# Shaping a nanobody against an archaeal PadR regulator

An arginine on a helix of the target sits amid side chains from both the framework and the loops of a nanobody. The target is an archaeal protein containing a PadR transcription regulator N-terminal domain. All structures and binding effects here come from a model, not from experiments.

Target sequence: MCDSGNGCHEPQRCRHHMIRTNPERGWTQFLFLRLIHEKPMHGYQIMEELNKRGYLQKDRLEAGSVYTILRRMEHHGLMTSEWEEVADGPDRRVYTVTPEGAQILKEGLEIMLKRKALLDDLASYYRQRFQSTTG

Starting nanobody: QVQLQESGGGLVQPGGSLRLSCAASGSISSDYIMGWYRQAPGKQREQVATILPDGDTLYADSVKGRFTISRDNAKNTVYLQMNSLKPEDTAVYYCNAEPVGSKSGEYASWGQGTQVTVSS

Backbone model:
């Protein structure tokens, strides 16, 4: 059962839907949506992007977690994947964001814009009340 | 790369059951996402069932409640128990091992497939 107490019957789907109202509770999935929305990616490419951006620091996503999260996101309709066949070799799975995934990302970004505005206000208050000393 | 061999396919009447097996050439525990896919003539290969490294399972909506994926790590074997079979389950079924991690361009391994035919 989701924390909201209604309308969500699958725990992993609840986490994805929380991006709409509280991206921090689905932060990893939110970031995956943002990265893959820019362009289709393999699981390895997503790991590289997360490393470059420092998103893997304290929580350190193992490769298995990245692949597992992607498969769950696809199962719940946020992404689709296709096998990209390499000539005479094995396939790699490439992920794309679905229209539902894109809508959830958009709503989460709208929340993040509100968060930024609040943080800007708090930062201004801090500078006004605590940093207006000689320096 | 792990090598995969499917078995257990065949001809079955609607409502019948089959159990598919996928034997792997090496350990398939936490290093792989294991799954069953199927491809009917003229259709794209579709995901049927997946077992994640932590043991969690995912199913296509069309097979939920009828199919069960399981893994026996001691035998390096993945199973697909198929109950209440329907003609629309007719396809070649493929076992798949998707390695998790590695910068060396890890690619999925596929079995050769086993035919399942459900006919009235």
């Amino acid at each position: 059962m989701c924390d909201s107490g209604n309308g969500c019957h699958e725990p992993q789907r609840c986490r994805h839907h929380m991006i709409r109202t509280n991206p921090e509770r689905g932060w990893t999935q939110f970031l995956f949506l943002r990265l893959i929305h820019e362009k289709p990616m393999h699981g390895y490419q997503i790991m590289e992007e997360l490393n470059k951006r420092g998103y893997l620091q304290k929580d350190r996503l193992e490769a298995g977690s990245v692949y597992t999260i992607l498969r769950r996101m696809e199962h719940h309709g946020l992404m689709t994947s296709e096998w990209e066949e390499v000539a005479d070799g094995p396939d790699r799975r490439v992920y794309t964001v679905t229209p539902e995934g894109a809508q959830i990302l958009k709503e989460g970004l709208e929340i993040m814009l509100k968060r930024k505005a609040l943080l800007d206000d708090l930062a201004s208050y801090y500078r006004q009340r605590f940093q207006s000393t000689t320096g | 790369q792990v090598q995969l061999q499917e078995s257990g396919g065949g001809l079955v009447q609607p409502g019948g059951s089959l159990r598919l097996s996928c034997a792997a050439s090496g350990s398939i525990s936490s290093d792989y996402i294991m799954g069953w896919y199927r491809q009917a003539p003229g259709k794209q290969r579709e995901q049927v069932a997946t077992i994640l490294p932590d043991g969690d399972t995912l199913y296509a909506d069309s097979v939920k409640g009828r199919f069960t994926i399981s893994r026996d790590n001691a035998k390096n074997t993945v199973y697909l128990q198929m109950n209440s079979l329907k003609p629309e389950d007719t396809a070649v079924y493929y076992c798949n091992a998707e390695p998790v991690g590695s910068k060396s361009g890890e690619y999925a391994s596929w079995g050769q497939g086993t035919q399942v035919t459900v006919s009235s």

That arginine is the target's Arg71, numbered sequentially along the chain, as the nanobody is too. The site also includes helical Tyr67 and Arg72, and strand residues Trp83 and Arg93. Each candidate changes the baseline, meaning the best design so far, and is compared with it.

## CDR3 and CDR2 across the strands and helix

What happens when CDR3 takes K103S and A108G? Predicted binding is weaker, and the model cannot place the candidate reliably. The binder's Lys103 has no steady contact, but its Ala108 rests on the target's Trp83 and forms a backbone hydrogen bond with Asp91. Glycine removes a methyl group and adds flexibility, which may loosen that pairing.

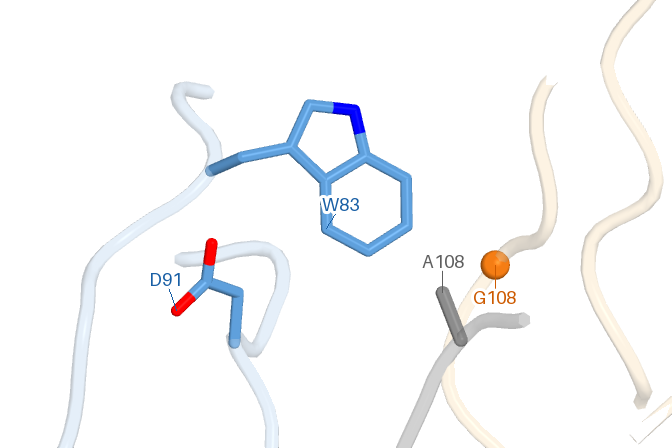
A108G beside the target's Trp83 and Asp91, with the old side chain gray, the new one orange and target residues blue. These views use one predicted model apiece and draw its polar contacts as dashes; the discussion ignores those that don't recur across predictions.

How do N96V and V100Y fare? The modelled interface deteriorates sharply, leaving no trustworthy pose. In the baseline, binder Asn96 lies against target Trp83, and binder Val100 against target Gly64 and Tyr67. A helical glycine lets a partner approach closely, so tyrosine may be too large here.

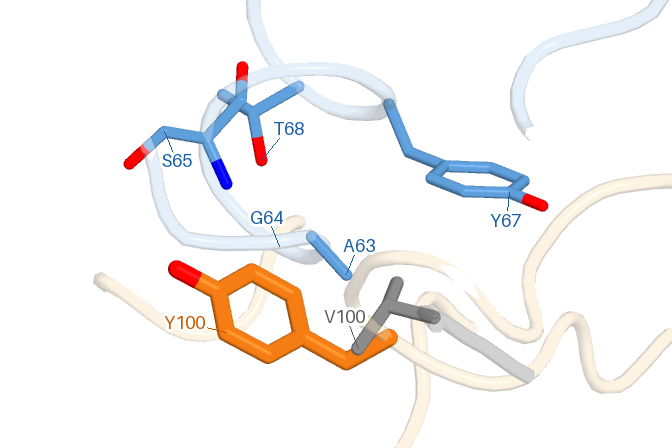
V100Y laid onto the earlier pose, near target Gly64, Tyr67 and Thr68.

And L52F with G101L and S102L? Predicted binding is much weaker, with the docking uncertain. Leu52 in CDR2 normally fits against the target's Thr68 and Arg72, while the binder's Gly101 and Ser102 only graze the surface. All three changes add bulk, so crowding is plausible.

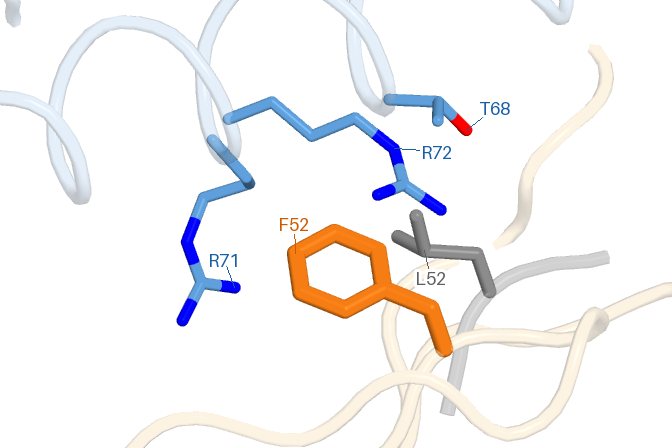
L52F beside target Thr68, Arg71 and Arg72.

What comes of P53A, V100F and K103R? The modelled interface deteriorates badly, and no dependable pose emerges. The binder's Pro53 and Lys103 have little or no contact to lose. Suspicion falls on another aromatic ring replacing Val100 against the target's Gly64 and Tyr67, although that change is not isolated.

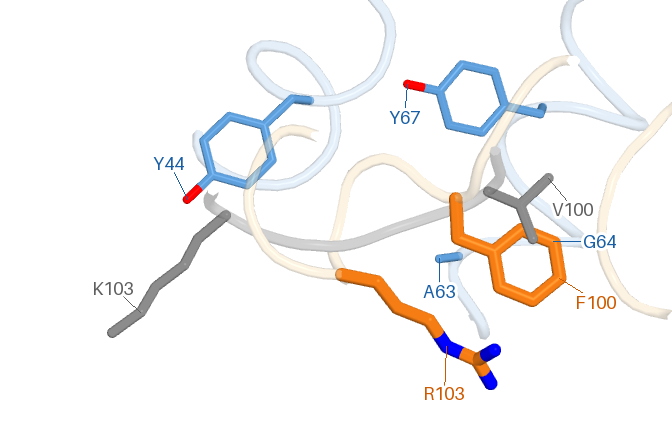
V100F and K103R with target Tyr44, Ala63, Gly64 and Tyr67.

Does pairing S102G with S104P help? Predicted binding is stronger, and both changes enter the baseline. The binder's Gly102 brushes target Tyr67 as well as the Tyr44 that serine touched, while position 104 still has no steady partner. These contacts explain little; a flexible glycine near a rigid proline may suit the loop's turn.

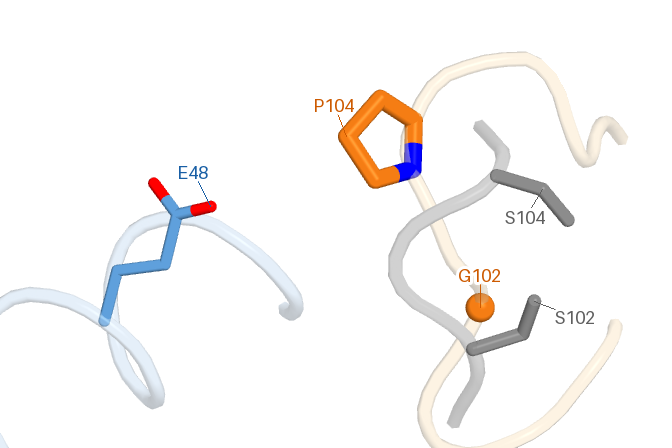
S102G and S104P with target Glu48.

## Around Arg71

What if the binder takes Y59K and E98F? The modelled interface deteriorates severely, and the candidate has no reliable placement. The binder's Tyr59 only skims target His75, but its Glu98 forms salt bridges with both Arg71 and Arg93. Phenylalanine cannot offset those positive charges, which is the likelier problem.

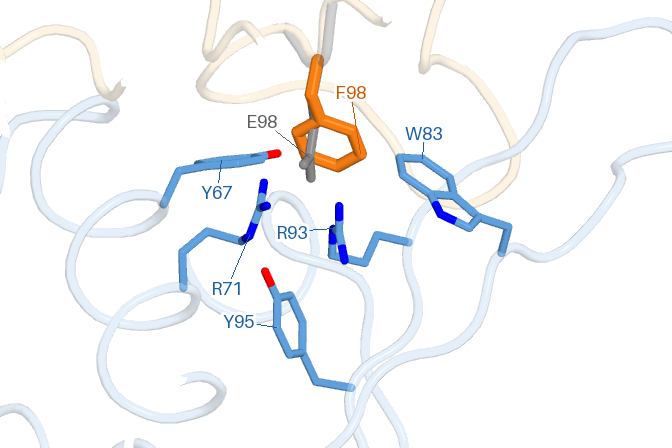
E98F laid onto the earlier pose, among target Arg71, Trp83 and Arg93.

How about I33Y with Y59S? Predicted binding is far weaker, again without a credible pose. Ile33 in CDR1 nestles against the target's Tyr67 and Arg71, where a longer, rigid ring may not fit. Losing the binder's Tyr59, lightly touching target His75, could also contribute.

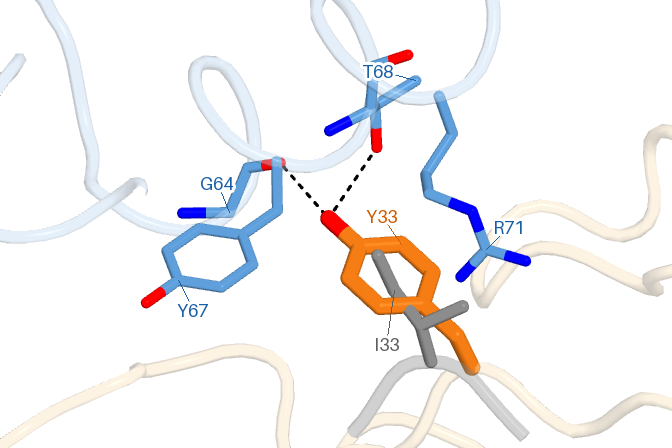
I33Y beside target Tyr67, Thr68 and Arg71.

What do D31N, T50S and P53I do together? The modelled interface improves, so all three are carried forward. The binder's Ser50 keeps threonine's hydrogen bond to target Arg71, Ile53 grazes target Gly64 as well as Thr68, and position 31 remains without steady contact.

Elsewhere, binder Gln47 gains a hydrogen bond to target Glu74 and binder Glu98 settles against target Trp83, while binder Val100 leaves target Gly64. This suggests a small reseating that no single change can claim.

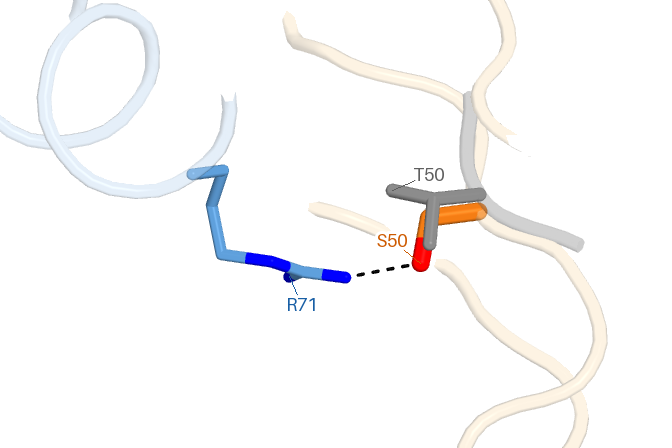
T50S beside target Arg71.

## The CDR3 loop and its neighbours

Where do G101A and K103L lead? Predicted binding is weaker. The binder's Gly101 lightly touches target Met47, Ala63 and Tyr67, whereas alanine reaches only Ala63. Leucine gives up lysine's glancing contact with target Tyr44, and the hydrogen bond from binder Gln47 to target Glu74 disappears. The added hydrophobic surface finds no new partner.

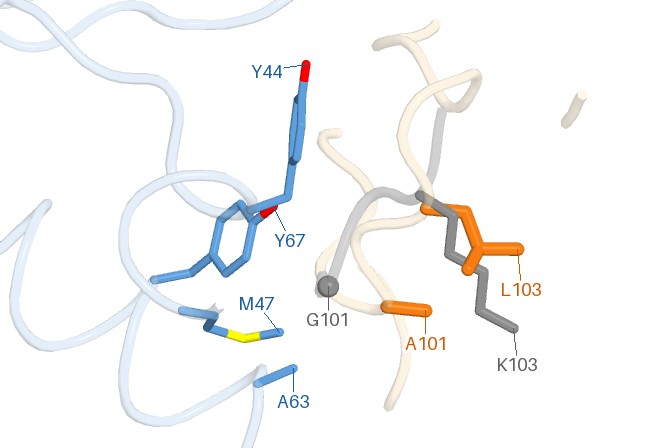
G101A and K103L with target Tyr44, Met47, Ala63 and Tyr67.

What about K103D, G105W and Y107K? The modelled interface deteriorates markedly. The binder's new Trp105 reaches target Pro90, but Lys107 keeps only Pro90 of tyrosine's two partners, losing Arg92, which may repel it. Binder Asp103 has no steady contact.

The binder's Tyr37 and Asn96 also leave target Trp83, and its Ala108 loses the backbone bond to target Asp91. One new contact apparently cannot repay that disruption along the strands.

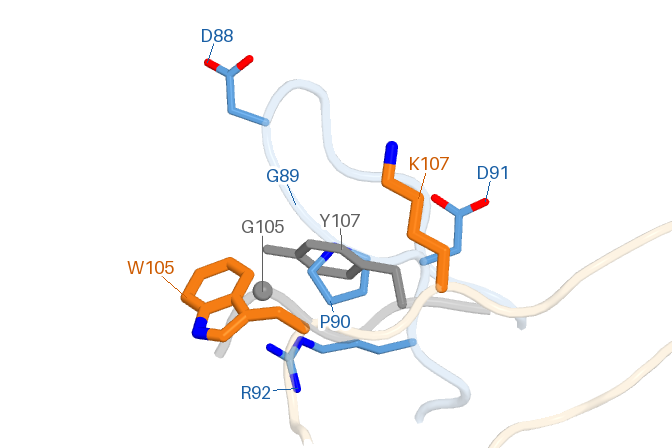
Y107K and G105W beside target Pro90, Asp91 and Arg92.

How does the binder respond to E98Q, P99R and Y107L? Predicted binding is much weaker, and the pose becomes uncertain. Glutamine keeps the shape of binder Glu98 but not the charge that pairs with target Arg71 and Arg93. Arginine replaces a proline grazing target Tyr67 and brings positive charge toward an already positive site, while leucine removes the ring lying on target Pro90 and Arg92. Any of these could matter.

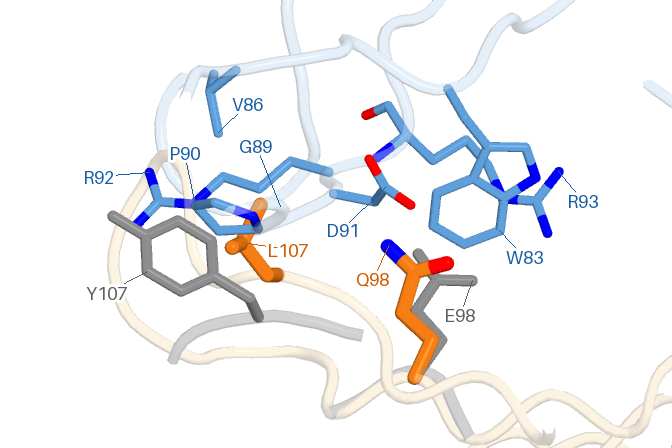
E98Q and Y107L laid onto the earlier pose, with target Trp83, Pro90, Arg92 and Arg93.

What follows from S50N and E106R? The modelled interface deteriorates. The binder's Asn50 still hydrogen-bonds to target Arg71, but Arg106 loses glutamate's light touch on target Arg92, perhaps through charge repulsion. Binder Val100 regains target Gly64, while binder Gln47 lets go of target Glu74.

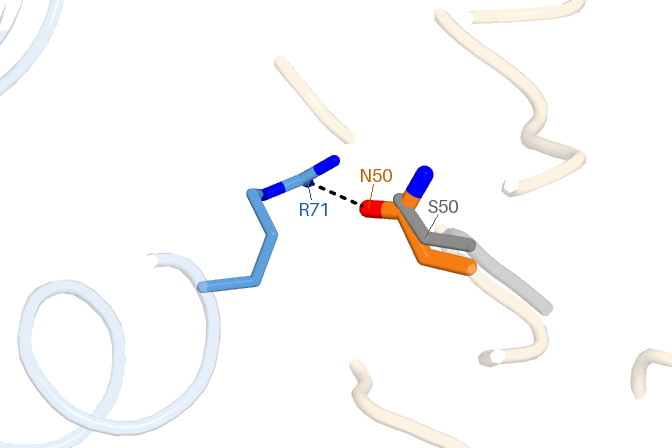
S50N beside target Arg71.

## CDR3 beside Gly64 and Tyr67

What is the effect of V100P with P104G? Predicted binding drops a long way. In this baseline, binder Val100 sits against target Ala63 and Tyr67, and binder Pro104 against target Tyr44; neither replacement holds a steady contact. Binder Glu106 now meets target Tyr67 and Arg93, while binder Tyr37 leaves Trp83 and Leu52 leaves Arg71. Moving the proline probably reshapes the loop.

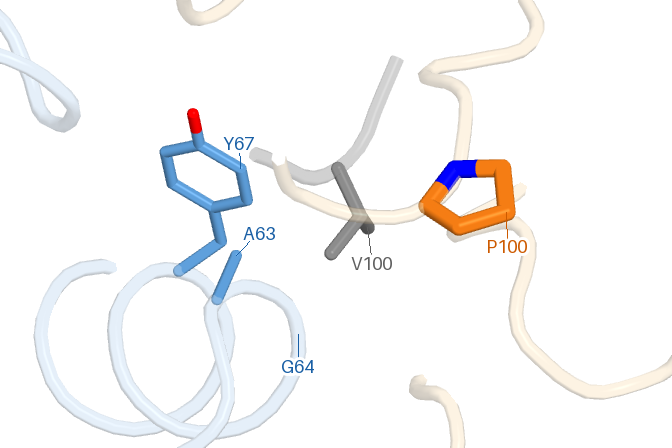
V100P near target Ala63, Gly64 and Tyr67.

And G101Y with K103F? The modelled interface deteriorates greatly. The binder's Tyr101 presses on target Ala63 but loses glycine's light contacts with Met47 and Tyr67. Its Phe103 merely skims target Tyr44, as lysine does, and its Pro104 comes away from that ring. Together with the leucine and alanine candidates, this suggests that position 101 prefers glycine.

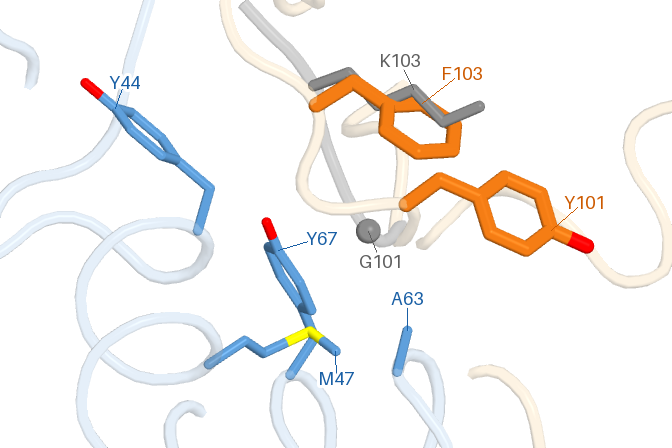
G101Y and K103F with target Tyr44, Met47, Ala63 and Tyr67.

What do V100T and G105D bring? Predicted binding is stronger, and the pair joins the baseline. Threonine, branched and compact like valine, stays against target Tyr67 and adds a backbone-to-backbone hydrogen bond with Gly64. That bond does not use the hydroxyl, so any help from the side chain may be indirect.

Binder Asp105 has no steady partner, whereas glycine grazes target Arg92. Binder Ile53 closes on target Gly64, and binder Tyr107 shifts from target Pro90 to Asp91. The bond from binder Gln47 to target Glu74 is lost, so it appears dispensable.

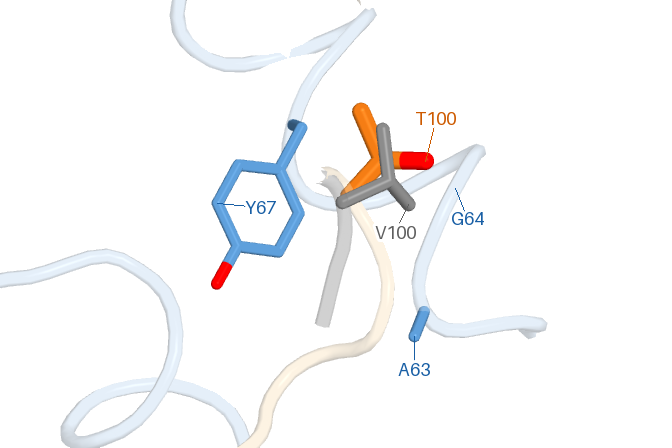
V100T beside target Ala63, Gly64 and Tyr67.

What if I53P, T100V and G102S restore three starting residues? The modelled interface deteriorates steeply. The binder's Pro53 gives up target Gly64 and only brushes Thr68, while Val100 touches Gly64 and Tyr67 without the backbone bond. Binder Ser102 gains target Met47, and binder Gly101 hydrogen-bonds to Tyr67, yet these gains do not compensate. The three replaced residues seem to matter as a group.

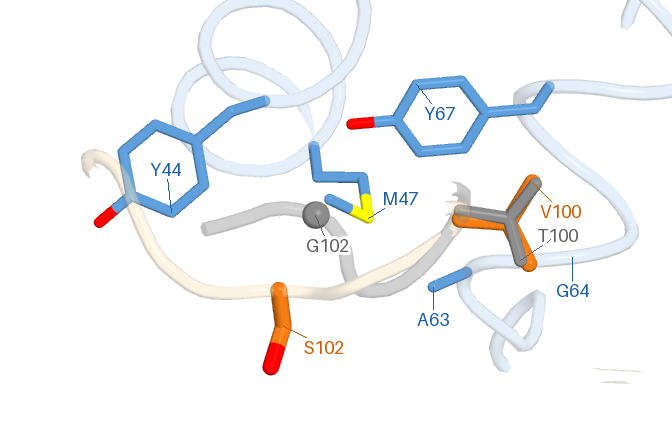
T100V and G102S with target Met47, Ala63, Gly64 and Tyr67.

## The Arg71 and Arg93 pair

How do Y59R and E98L turn out? Predicted binding is far weaker, and the model finds no convincing placement. Arginine replaces the binder tyrosine that skims target His75. Leucine might still lie against target Trp83, but it cannot form Glu98's salt bridges with Arg71 and Arg93. Every candidate lacking this acid fares similarly, though each carries other changes too.

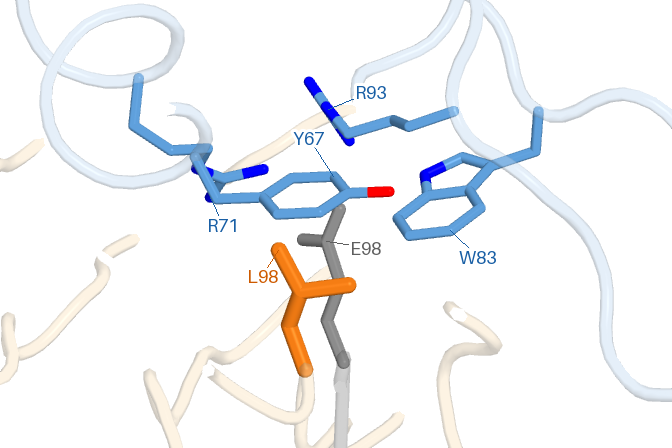
E98L among target Tyr67, Arg71, Trp83 and Arg93.

## What this target wants

The best design carries D31N, T50S, P53I, V100T, S102G, S104P and G105D. Its predicted binding is much stronger than the starting nanobody's, with moderate confidence in the modelled interface.

Final nanobody: QVQLQESGGGLVQPGGSLRLSCAASGSISSNYIMGWYRQAPGKQREQVASILIDGDTLYADSVKGRFTISRDNAKNTVYLQMNSLKPEDTAVYYCNAEPTGGKPDEYASWGQGTQVTVSS

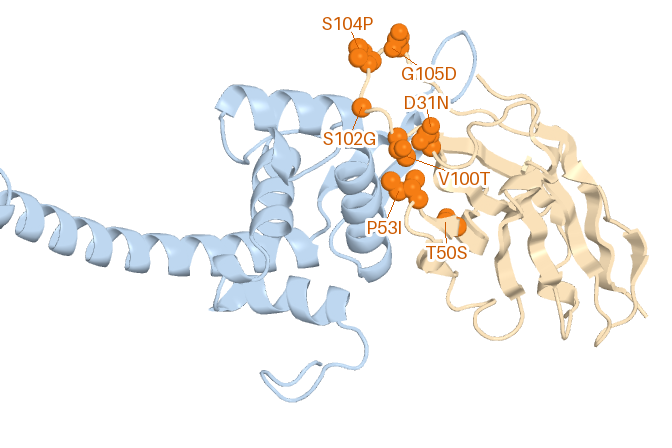
The final complex, with the target pale blue, the binder pale orange and side chains that differ from the start as orange spheres.

The predictions favor acids facing the target's arginines: binder Glu98 for Arg71 and Arg93, and the unvaried Asp54 and Asp56 for Arg72. The binder's Ser50, Gln47 and Tyr37 add hydrogen bonds to Arg71 or Arg93.

Along the helix, they favor aliphatic side chains at binder positions 33, 52, 53 and 58, and a compact threonine at 100. On the strand side, binder Tyr37, Asn96, Ala108 and Trp110 surround target Trp83, Ala108 pairs its backbone with target Asp91, and Tyr107 covers target Arg92. Between these patches, the favored loop has glycines at 101 and 102 and a proline at 104 against target Tyr44.

Because the changes come in groups, individual preferences remain inferences. The predictions argue against neutralizing binder Glu98, placing aromatic rings at binder positions 33, 52, 100 or 101, and putting positive charge near the target's Arg92.